# Reading side-chain changes in a minibinder for 3-hydroxyanthranilate 3,4-dioxygenase

The target is 3-hydroxyanthranilate 3,4-dioxygenase from the yeast Yarrowia lipolytica, an enzyme of tryptophan breakdown.

Target sequence: MLQEPINLPKWLEENQHLLKPPVNNFCIQRGGYTVMIVGGPNARTDYHINQTPEWFHQKKGHMTLKVVDDGEFRDITINEGDIFLLPANVPHNPVRYADTIGVVVEQDRPEGMKDALRWYCPNEKCREIVFENSFQLVDLGTQIKEAILDFDGDIEKRTCKACGTVATSRP

Starting binder, 65 residues: GYTYTLIYAFEYDGQEYYFSERRDANGNIEYVVMYFNEDDDSLFILIMEYMHDEIFIVRYEVYPR

Predicted complex (target, then binder):
């Protein structure tokens, strides 16, 4: 059964009050693609690796998409009104600010395709991978939250093996 | 009807939230974040899904009190 079109301005009038912590994120359409409306603030230090592309649009305000582009750490500002296509396998860390509204489109992952969370050493002269979790998107509930909490609580996982710098899940 | 099992209660910005599992009569499970709206005491139930290291609201229900 086809869903009716969603008028985004009208949807926001009714629902944008939900685009804030503790959840921030609303999935408004699914079916081969996932269309999400994302608020802020939200800042973590982990980078996400998605083996499929991600599409970004800022409806209100800007965001900072931190990426590792061909081995180089870069910040990409996506301003209000901008659209941006992130290619597959580019590690990225979206930083979102209060009173902003973003649209993100992701595709359903082909079977067997895994996402990853990765933490890099915060020492700019090092930037080695400190820890990484790969996962199949099948288990619901607390899987990712528990992985982040486990990372925060485990000094060995947080310690860069190359330079000894201790990382955190938050800036 | 649903059977609710509290997993974790937490507070954000002075508002209390309840992260729970709910099970229908067929054994299907959903994850929800519940809170009472301070303005009118209505119960908001945010139905959550886990996708790609993020939790998203996929729909919500409002029950007046």
């Amino acid at each position: 059964m086809l869903q009716e079109p969603i008028n985004l301005p009208k949807w926001l009038e009714e629902n944008q009050h939900l685009l804030k912590p503790p959840v921030n994120n609303f999935c408004i359409q699914r079916g081969g693609y996932t269309v999400m409306i994302v608020g802020g603030p939200n800042a973590r230090t982990d980078y996400h690796i998605n083996q499929t592309p991600e599409w970004f649009h800022q409806k209100k305000g800007h965001m900072t998409l931190k990426v590792v582009d061909d081995g180089e750490f870069r910040d990409i500002t996506i301003n209000e009104g901008d659209i941006f296509l992130l290619p597959a396998n580019v590690p990225h860390n979206p930083v979102r600010y209060a009173d902003t509204i973003g649209v993100v489109v992701e595709q359903d992952r082909p079977e067997g395709m895994k996402d990853a969370l990765r933490w890099y050493c915060p020492n700019e002269k090092c930037r080695e991978i400190v820890f990484e979790n790969s996962f199949q998107l099948v288990d619901l509930g607390t899987q990712i939250k528990e992985a982040i909490l486990d990372f925060d609580g485990d000094i060995e996982k947080r310690t860069c093996k190359a330079c000894g710098t201790v990382a955190t899940s938050r800036p | 009807g649903y059977t609710y099992t509290l997993i974790y209660a937490f507070e954000y910005d002075g508002q209390e939230y309840y992260f729970s599992e709910r099970r229908d009569a067929n054994g299907n499970i959903e994850y929800v974040v519940m809170y009472f709206n301070e303005d009118d005491d209505s119960l908001f139930i945010l139905i959550m899904e886990y996708m790609h290291d993020e939790i998203f609201i996929v729909r919500y229900e409002v029950y007046p009190r």

The site on the target includes a loop carrying Pro21, Pro22 and Val23, a strand running from Asn25 through Cys27, and a helix presenting Leu140 and Ile144. Charged target residues, including Arg30, Glu106 and Arg109, also line it. The binder's fifth strand pairs with the target strand through backbone hydrogen bonds.

Every structure and binding outcome here is computed rather than measured. Each design makes substitutions in the baseline, meaning the best binder so far, and is compared with it.

## Design 1: p.His52Ser + p.Phe56Tyr + p.Ile57Trp

In a binder loop, His52 hydrogen-bonds to target Arg109. On the fifth strand, Phe56 rests against target Asn25 and Cys27, while Ile57 pairs with their backbone and touches target Val23 and Phe26. Against the baseline, this variant's predicted binding is far worse.

No reliable bound arrangement emerges, so there are no new contacts to read. A bulky tryptophan could disturb the strand pairing, but any of the substitutions may contribute.

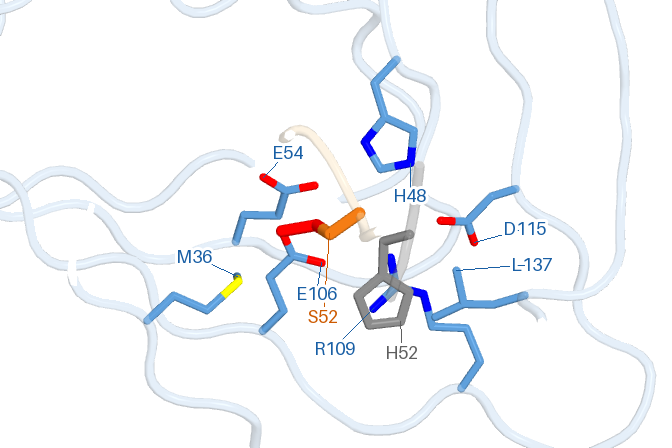
The p.His52Ser substitution, with the old side chain gray, the new one orange, and target residues including His48, Glu106 and Arg109 blue. In every panel, a dashed line is a polar contact in that particular model; some don't hold up in repeat predictions, and the text doesn't count them.

## Design 2: p.Tyr50Leu + p.Phe56Thr

Tyr50, on the binder's fourth strand, only grazes target Leu137 and Leu140, and Phe56 lies over target Asn25 and Cys27. Together, the substitutions are a predicted improvement, and this design becomes the baseline.

Leu50 settles against target Leu137, Leu140 and Gln143, and Thr56 adds target Phe26 to the old contacts. Leucine may fit the greasy patch better, and threonine's branched side chain generally suits strands. Their contributions cannot be separated.

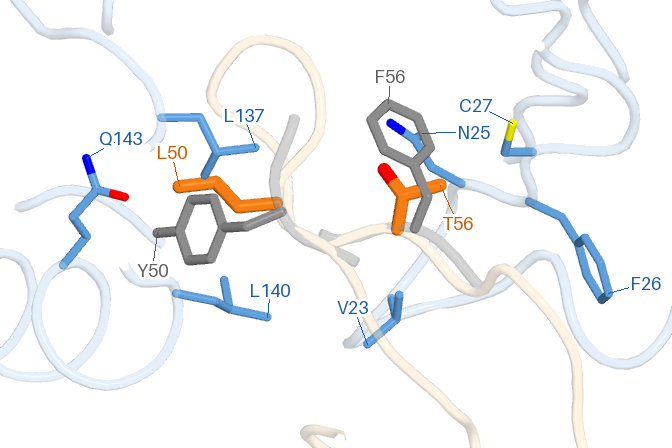
The p.Tyr50Leu + p.Phe56Thr substitutions with target Asn25, Phe26, Cys27, Leu137, Leu140 and Gln143.

## Design 3: p.Asp40Glu + p.Ile55Leu

Binder Asp40 sits in a loop without lasting target contact, and Ile55, on the fifth strand, touches target Ile144. The pair is predicted to be neutral for binding and is not kept.

Glu40 also finds no steady partner, and Leu55 still meets target Ile144. Both substitutions conserve side-chain chemistry, which may be why little changes.

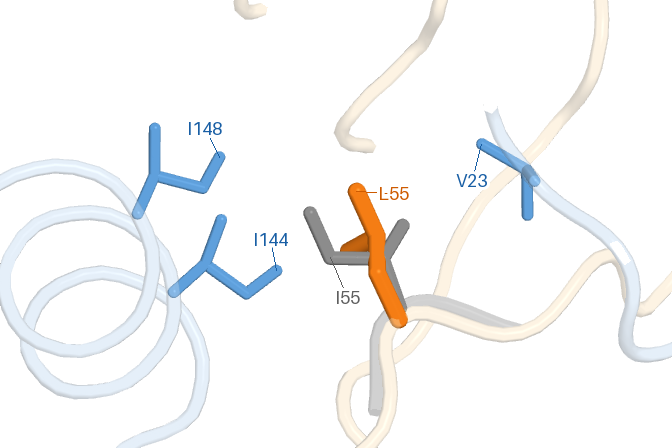
The p.Ile55Leu substitution with target Val23, Ile144 and Ile148.

## Design 4: p.Leu50Phe

Binder Leu50 contacts target Leu137, Leu140 and Gln143. If phenylalanine replaces it, binding is expected to stay about the same, so leucine remains.

The ring lies against target Gly141 instead, while binder Asp53 and Glu54 gain hydrogen bonds. The interface seems to trade some contacts for others of similar worth.

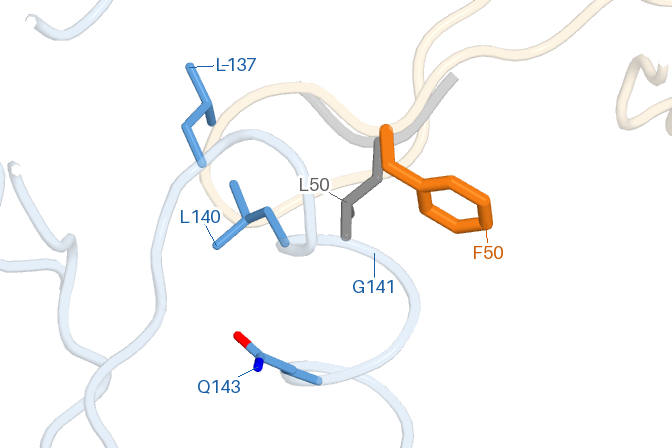
The p.Leu50Phe substitution with target Leu137, Leu140, Gly141 and Gln143.

## Design 5: p.Asp40Glu

Binder Asp40, which has no consistent target partner, now changes alone. Predicted affinity goes up slightly, and Glu40 joins the baseline.

Glutamate keeps the charge and adds a methylene group, but still makes no steady contact. The contacts do not explain this small gain.

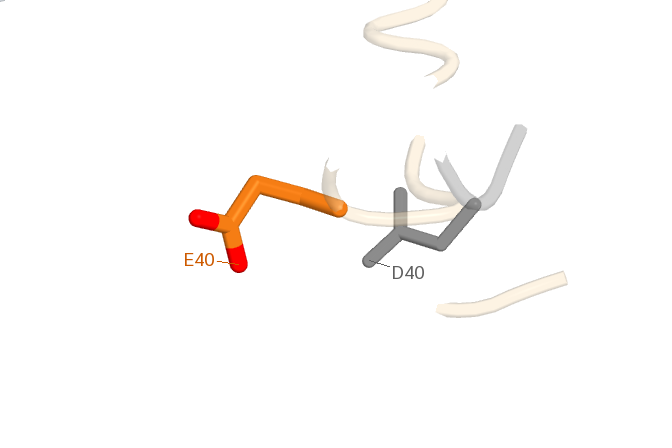
The p.Asp40Glu substitution, with the old binder overlaid on the new pose and no target residue near enough to draw.

## Design 6: p.Phe44Tyr + p.His52Asp + p.Thr56Val

Binder Phe44, on the fourth strand, touches target Leu18. His52 contacts target Thr34, Glu106 and Arg109, and Thr56 spans target Asn25 through Cys27. In this mutant, modelled binding is diminished, and the baseline stands.

Tyr44 keeps its neighbor. Asp52 forms a salt bridge with target Arg109 but approaches the negative target Asp108, and Val56 loses target Phe26. Charge repulsion or poorer strand packing could be responsible.

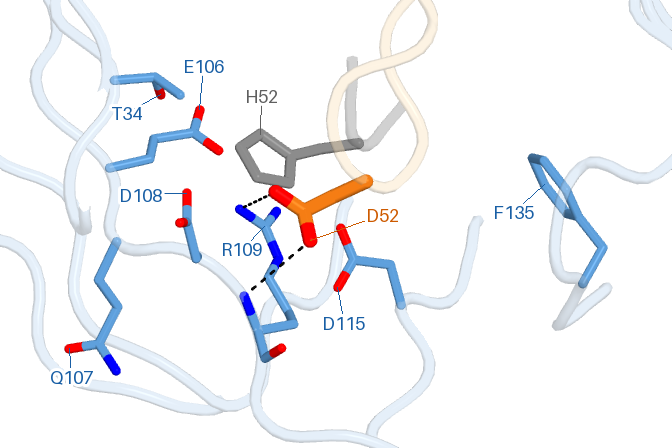
The p.His52Asp substitution with target Thr34, Glu106, Asp108 and Arg109.

## Design 7: p.Phe44Tyr + p.Met48Val + p.Ile55Leu

Binder Phe44, Met48 and Ile55, all on strands, lean on target Leu18, Val23 and Ile144, respectively. Compared with the baseline, computed binding is better, and all three substitutions are carried forward.

Tyr44 stays on target Leu18, the shorter Val48 only brushes target Val23 and Leu140, and Leu55 reaches both target Val23 and Ile144. Valine may support the sheet while leaving leucine room. It is the only substitution here absent from earlier designs, but it has not been isolated, so the credit belongs to the combination.

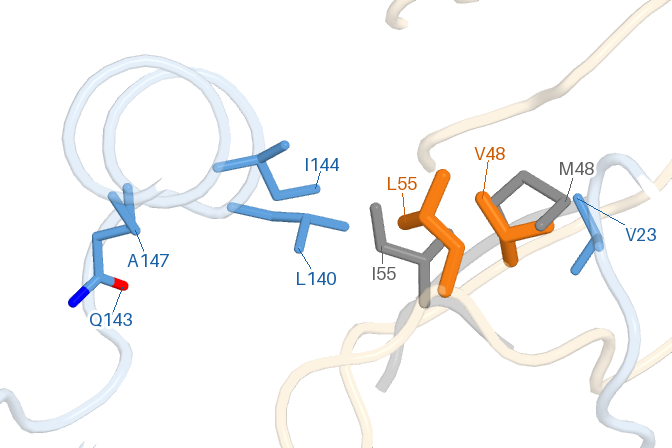
The p.Met48Val + p.Ile55Leu substitutions with target Val23, Leu140 and Ile144.

## Design 8: p.Asp53Gly

In the loop before the binder's fifth strand, Asp53 touches target Leu117 and Phe135 and sits near the like-charged target Asp115. Glycine is a slight predicted improvement and enters the baseline.

Gly53 hardly meets the target, but neighboring His52 gains a backbone hydrogen bond to target His48. Removing the carboxylate probably eases repulsion, and glycine's flexibility may help the loop turn.

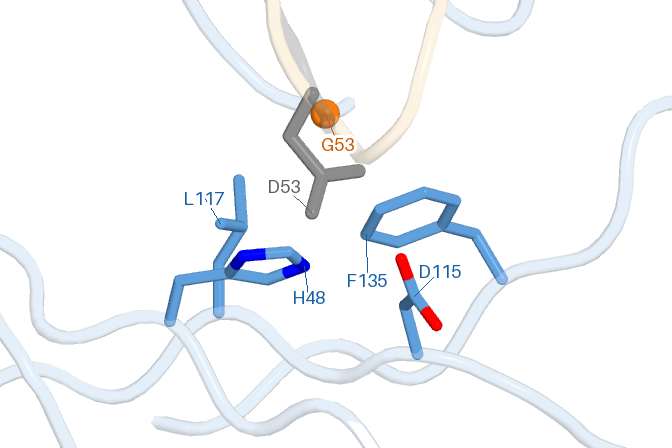
The p.Asp53Gly substitution with target His48, Asp115, Leu117 and Phe135.

## Design 9: p.His52Glu + p.Leu55Arg

Binder His52 now touches target Met36 and hydrogen-bonds with target His48, Glu106 and Arg109. Leu55 rests on target Ile144. The pair is predicted to be detrimental to binding and is dropped.

Glu52 hydrogen-bonds to target His92 but lies close to the target's own Glu54 and Glu106. Arg55 makes only glancing contact. Both the clustered negative charge and the lost hydrophobic packing are plausible costs.

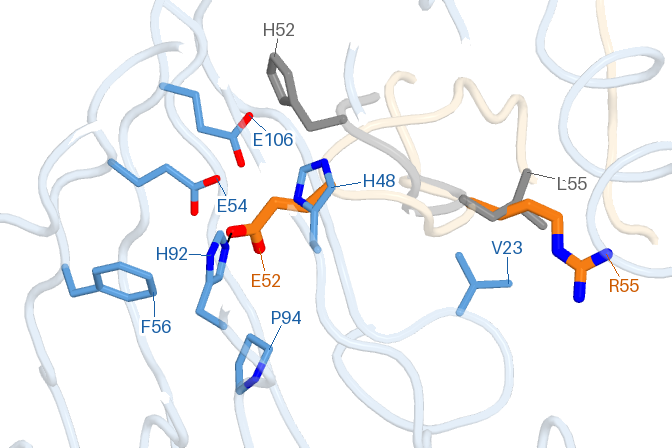
The p.His52Glu + p.Leu55Arg substitutions with target Val23, His48, Glu54, His92 and Glu106.

## Design 10: p.Ile7Asn

Ile7, on the binder's first strand, has no persistent target contact. With asparagine there, binding is expected to remain much the same, and the baseline is unchanged.

Asn7 does not engage the target either. The switch from nonpolar to polar is probably tolerated because this position contributes little to the interface.

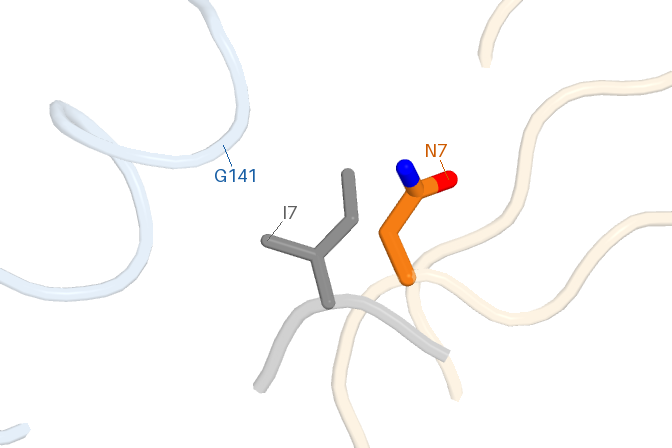
The p.Ile7Asn substitution with target Gly141.

## Design 11: p.Glu54Ser

Binder Glu54, on the fifth strand, skims target Asn25, Asn42 and Arg44. Under this substitution, predicted affinity holds steady, so glutamate stays.

Ser54 hydrogen-bonds to target Arg44, while binder His52 loses its hydrogen bond to target Arg109. A gain in one place may be offset nearby.

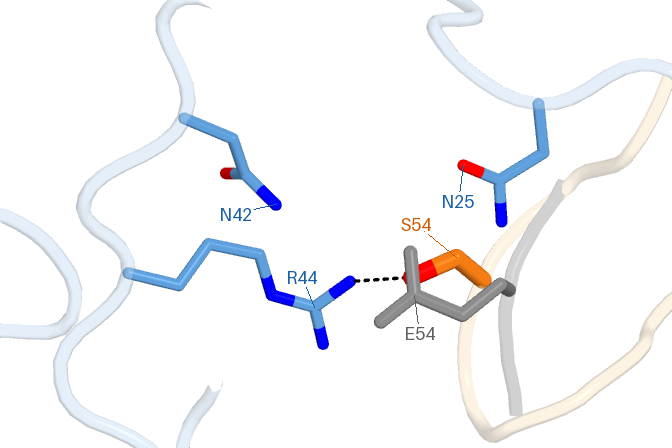
The p.Glu54Ser substitution with target Asn25, Asn42 and Arg44.

## Design 12: p.Ile7Leu + p.Tyr8Arg + p.Glu49Tyr

Binder Ile7 lacks a steady partner, Tyr8 touches target Leu149, and fourth-strand Glu49 forms a salt bridge with target Arg30. This mutant's modelled binding is greatly diminished, and it is set aside.

Leu7 reaches target Lys145, and Arg8 retains target Leu149. Tyr49 lies against target Arg30 and Leu140 but has no charge to pair with the arginine. The missing salt bridge is a reasonable suspect, though the other substitutions may share responsibility.

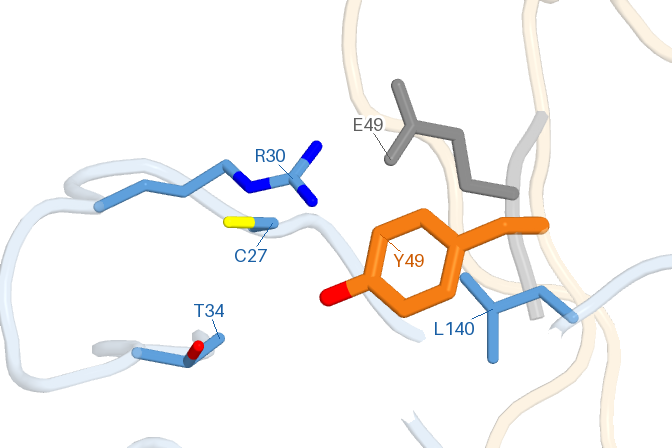
The p.Glu49Tyr substitution with target Cys27, Arg30, Thr34 and Leu140.

## Design 13: p.Tyr31Ile

Tyr31, on the binder's third strand, covers target Leu140 and Gly141. The variant's computed binding is equivalent to the baseline's, and tyrosine is retained.

Ile31 keeps only the contact with target Gly141, suggesting that neither the ring nor its hydroxyl is essential here.

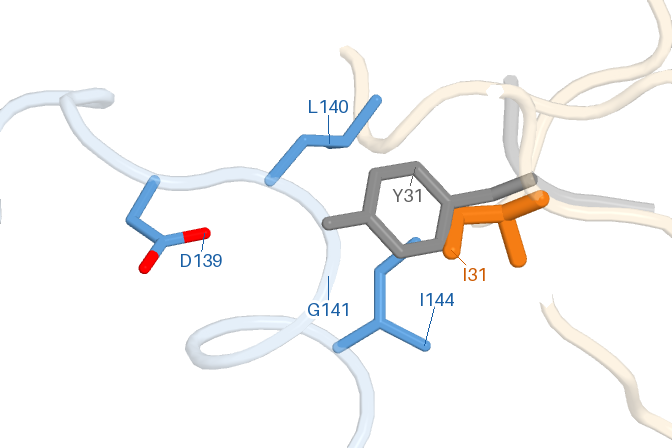
The p.Tyr31Ile substitution with target Asp139, Leu140, Gly141 and Ile144.

## Design 14: p.Thr56Glu

Binder Thr56 lies along target Asn25, Phe26 and Cys27. Introducing glutamate is a predicted setback, so threonine stays.

Glu56 hydrogen-bonds to target Asn25 and reaches target Met36, but gives up target Phe26 and Cys27. A long, charged side chain probably fits this largely nonpolar spot poorly, and the new hydrogen bond may not repay the cost of shedding water.

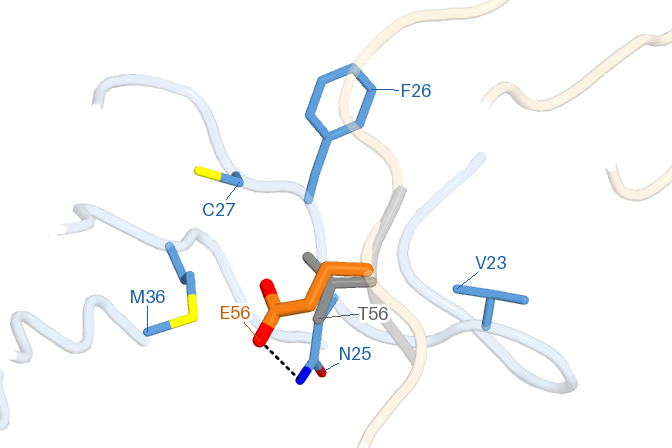
The p.Thr56Glu substitution with target Asn25, Phe26, Cys27 and Met36.

## Design 15: p.Ile57Tyr

Binder Ile57 nestles against target Val23 and Phe26 while its backbone pairs with target Asn25 and Cys27. Tyrosine is predicted to be highly detrimental to binding and is not adopted.

Tyr57 keeps these contacts and adds packing and a hydrogen bond to the backbone of target Leu18, so its contacts alone do not explain the loss. A large ring may strain the fit, which would agree with the result for the tryptophan-containing Design 1.

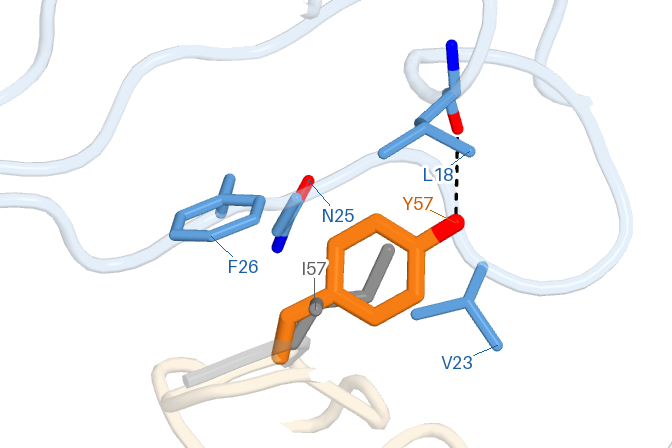
The p.Ile57Tyr substitution with target Leu18, Val23, Asn25 and Phe26.

## Design 16: p.Tyr12Phe + p.Tyr17Trp + p.Val58Gln

On the binder's first two strands, Tyr12 and Tyr17 rest on target Pro21 and Pro22, respectively. Fifth-strand Val58 lightly touches target Phe26, Cys27 and Arg30. If all three are replaced, binding is expected to weaken, so none is kept.

Both new rings keep their proline contacts, and Gln58 hydrogen-bonds to target Arg30. The contacts offer no clear cause, although tryptophan's bulk or the loss of a strand-favoring valine could matter.

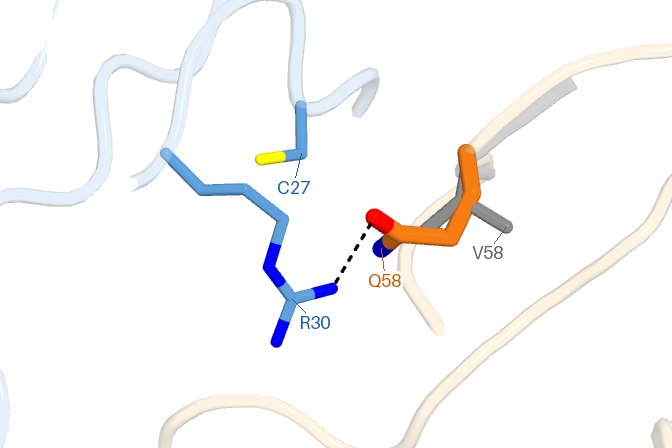
The p.Val58Gln substitution with target Cys27 and Arg30.

## Design 17: p.His52Asp + p.Glu54Asp

Binder His52 hydrogen-bonds with target His48, Glu106 and Arg109, whereas binder Glu54 scarcely reaches target Asn25, Asn42 and Arg44. With aspartate at both positions, predicted affinity holds steady, and the baseline remains.

Asp52 and Asp54 form salt bridges with target Arg109 and Arg44, respectively. However, Asp52 also sits near target Glu54, Glu106 and Asp115, so attraction and repulsion may roughly cancel.

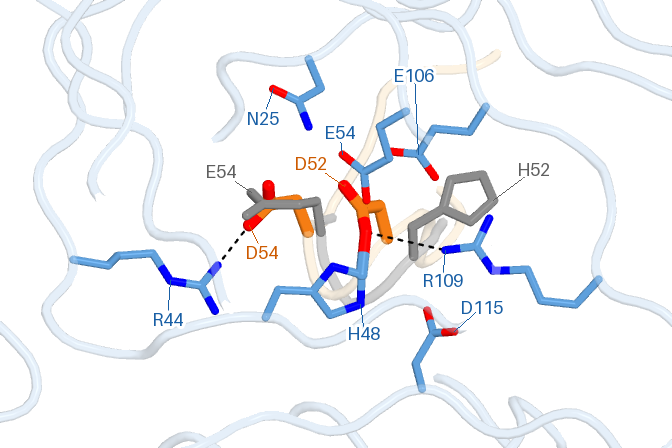
The p.His52Asp + p.Glu54Asp substitutions with target Arg44, Glu54, Glu106, Arg109 and Asp115.

## Design 18: p.Tyr44Trp + p.His52Asp + p.Glu54Asp

The same two aspartates now accompany a change to binder Tyr44, which touches target Leu18. Modelled binding is slightly diminished in this mutant, and it is not carried forward.

The aspartates repeat their contacts, and Trp44 spreads over target His17 and Leu18. Comparison with Design 17 points to tryptophan as the small cost, perhaps because its larger ring fits less comfortably.

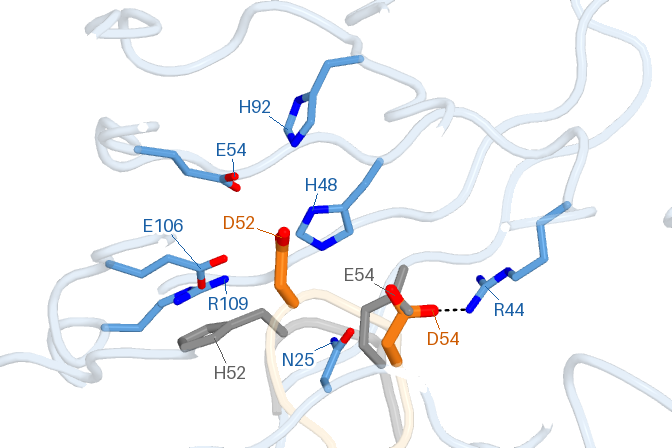
The p.His52Asp + p.Glu54Asp substitutions with target Arg44, His48, His92, Glu106 and Arg109.

## Design 19: p.Tyr8Leu

Tyr8, on the binder's first strand, meets target Leu149. Set against the baseline, the leucine variant has equivalent predicted binding, so tyrosine stays.

Leu8 touches both target Ile148 and Leu149. An aliphatic side chain appears to serve this hydrophobic patch as well as a ring.

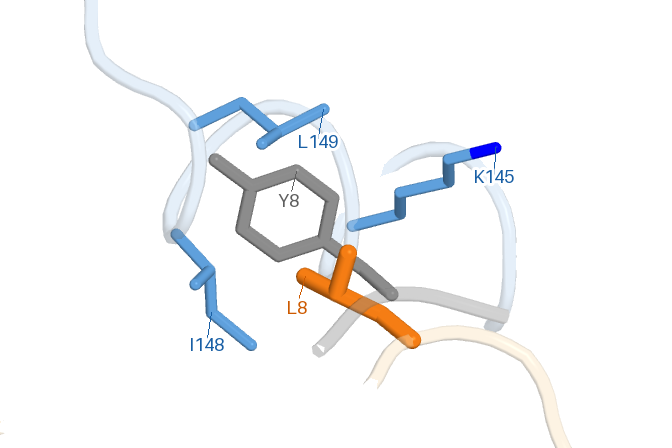
The p.Tyr8Leu substitution with target Lys145, Ile148 and Leu149.

## The resulting binder

The best design overall is Design 8, which carries p.Asp40Glu + p.Phe44Tyr + p.Met48Val + p.Tyr50Leu + p.Asp53Gly + p.Ile55Leu + p.Phe56Thr. Its predicted binding is far better than the starting binder's, and its interface is modelled with moderate confidence.

Final sequence: GYTYTLIYAFEYDGQEYYFSERRDANGNIEYVVMYFNEDEDSLYILIVELMHGELTIVRYEVYPR

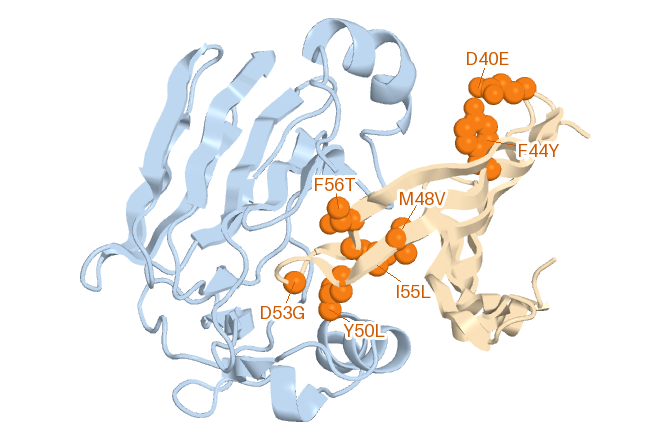
The whole final complex, with the target pale blue, the binder pale orange, and side chains that differ from the start as orange spheres.

## What this target wants from a binder

The predictions favor a binder strand paired with target Asn25 through Cys27 and carrying compact, branched side chains: threonine at position 56 and isoleucine at 57. The clearest things to avoid, each tested alone, are glutamate at 56 and tyrosine at 57.

Against the target helix, they favor leucines at binder positions 50 and 55, accompanied by Val48, although these arrive in combinations and phenylalanine also serves at 50. Binder aromatics at 10, 12 and 17 cover the target's prolines, and Tyr44 and Tyr60 cover target Leu18. Designs with tryptophan at 17, 44 or 57, or arginine at 55, all have weaker predicted binding.

Among the polar positions, the predictions support keeping binder Glu49 opposite target Arg30, though the evidence comes from a combined change. They favor histidine at 52, where the target presents both kinds of charge, and slightly prefer glycine to aspartate at 53, near target Asp115. Designs with an acid at 52 at best break even. Binder positions 7, 8, 31 and 54 tolerate the single substitutions tried. Throughout, a suitable size and charge appear to matter more for predicted binding than an extra contact.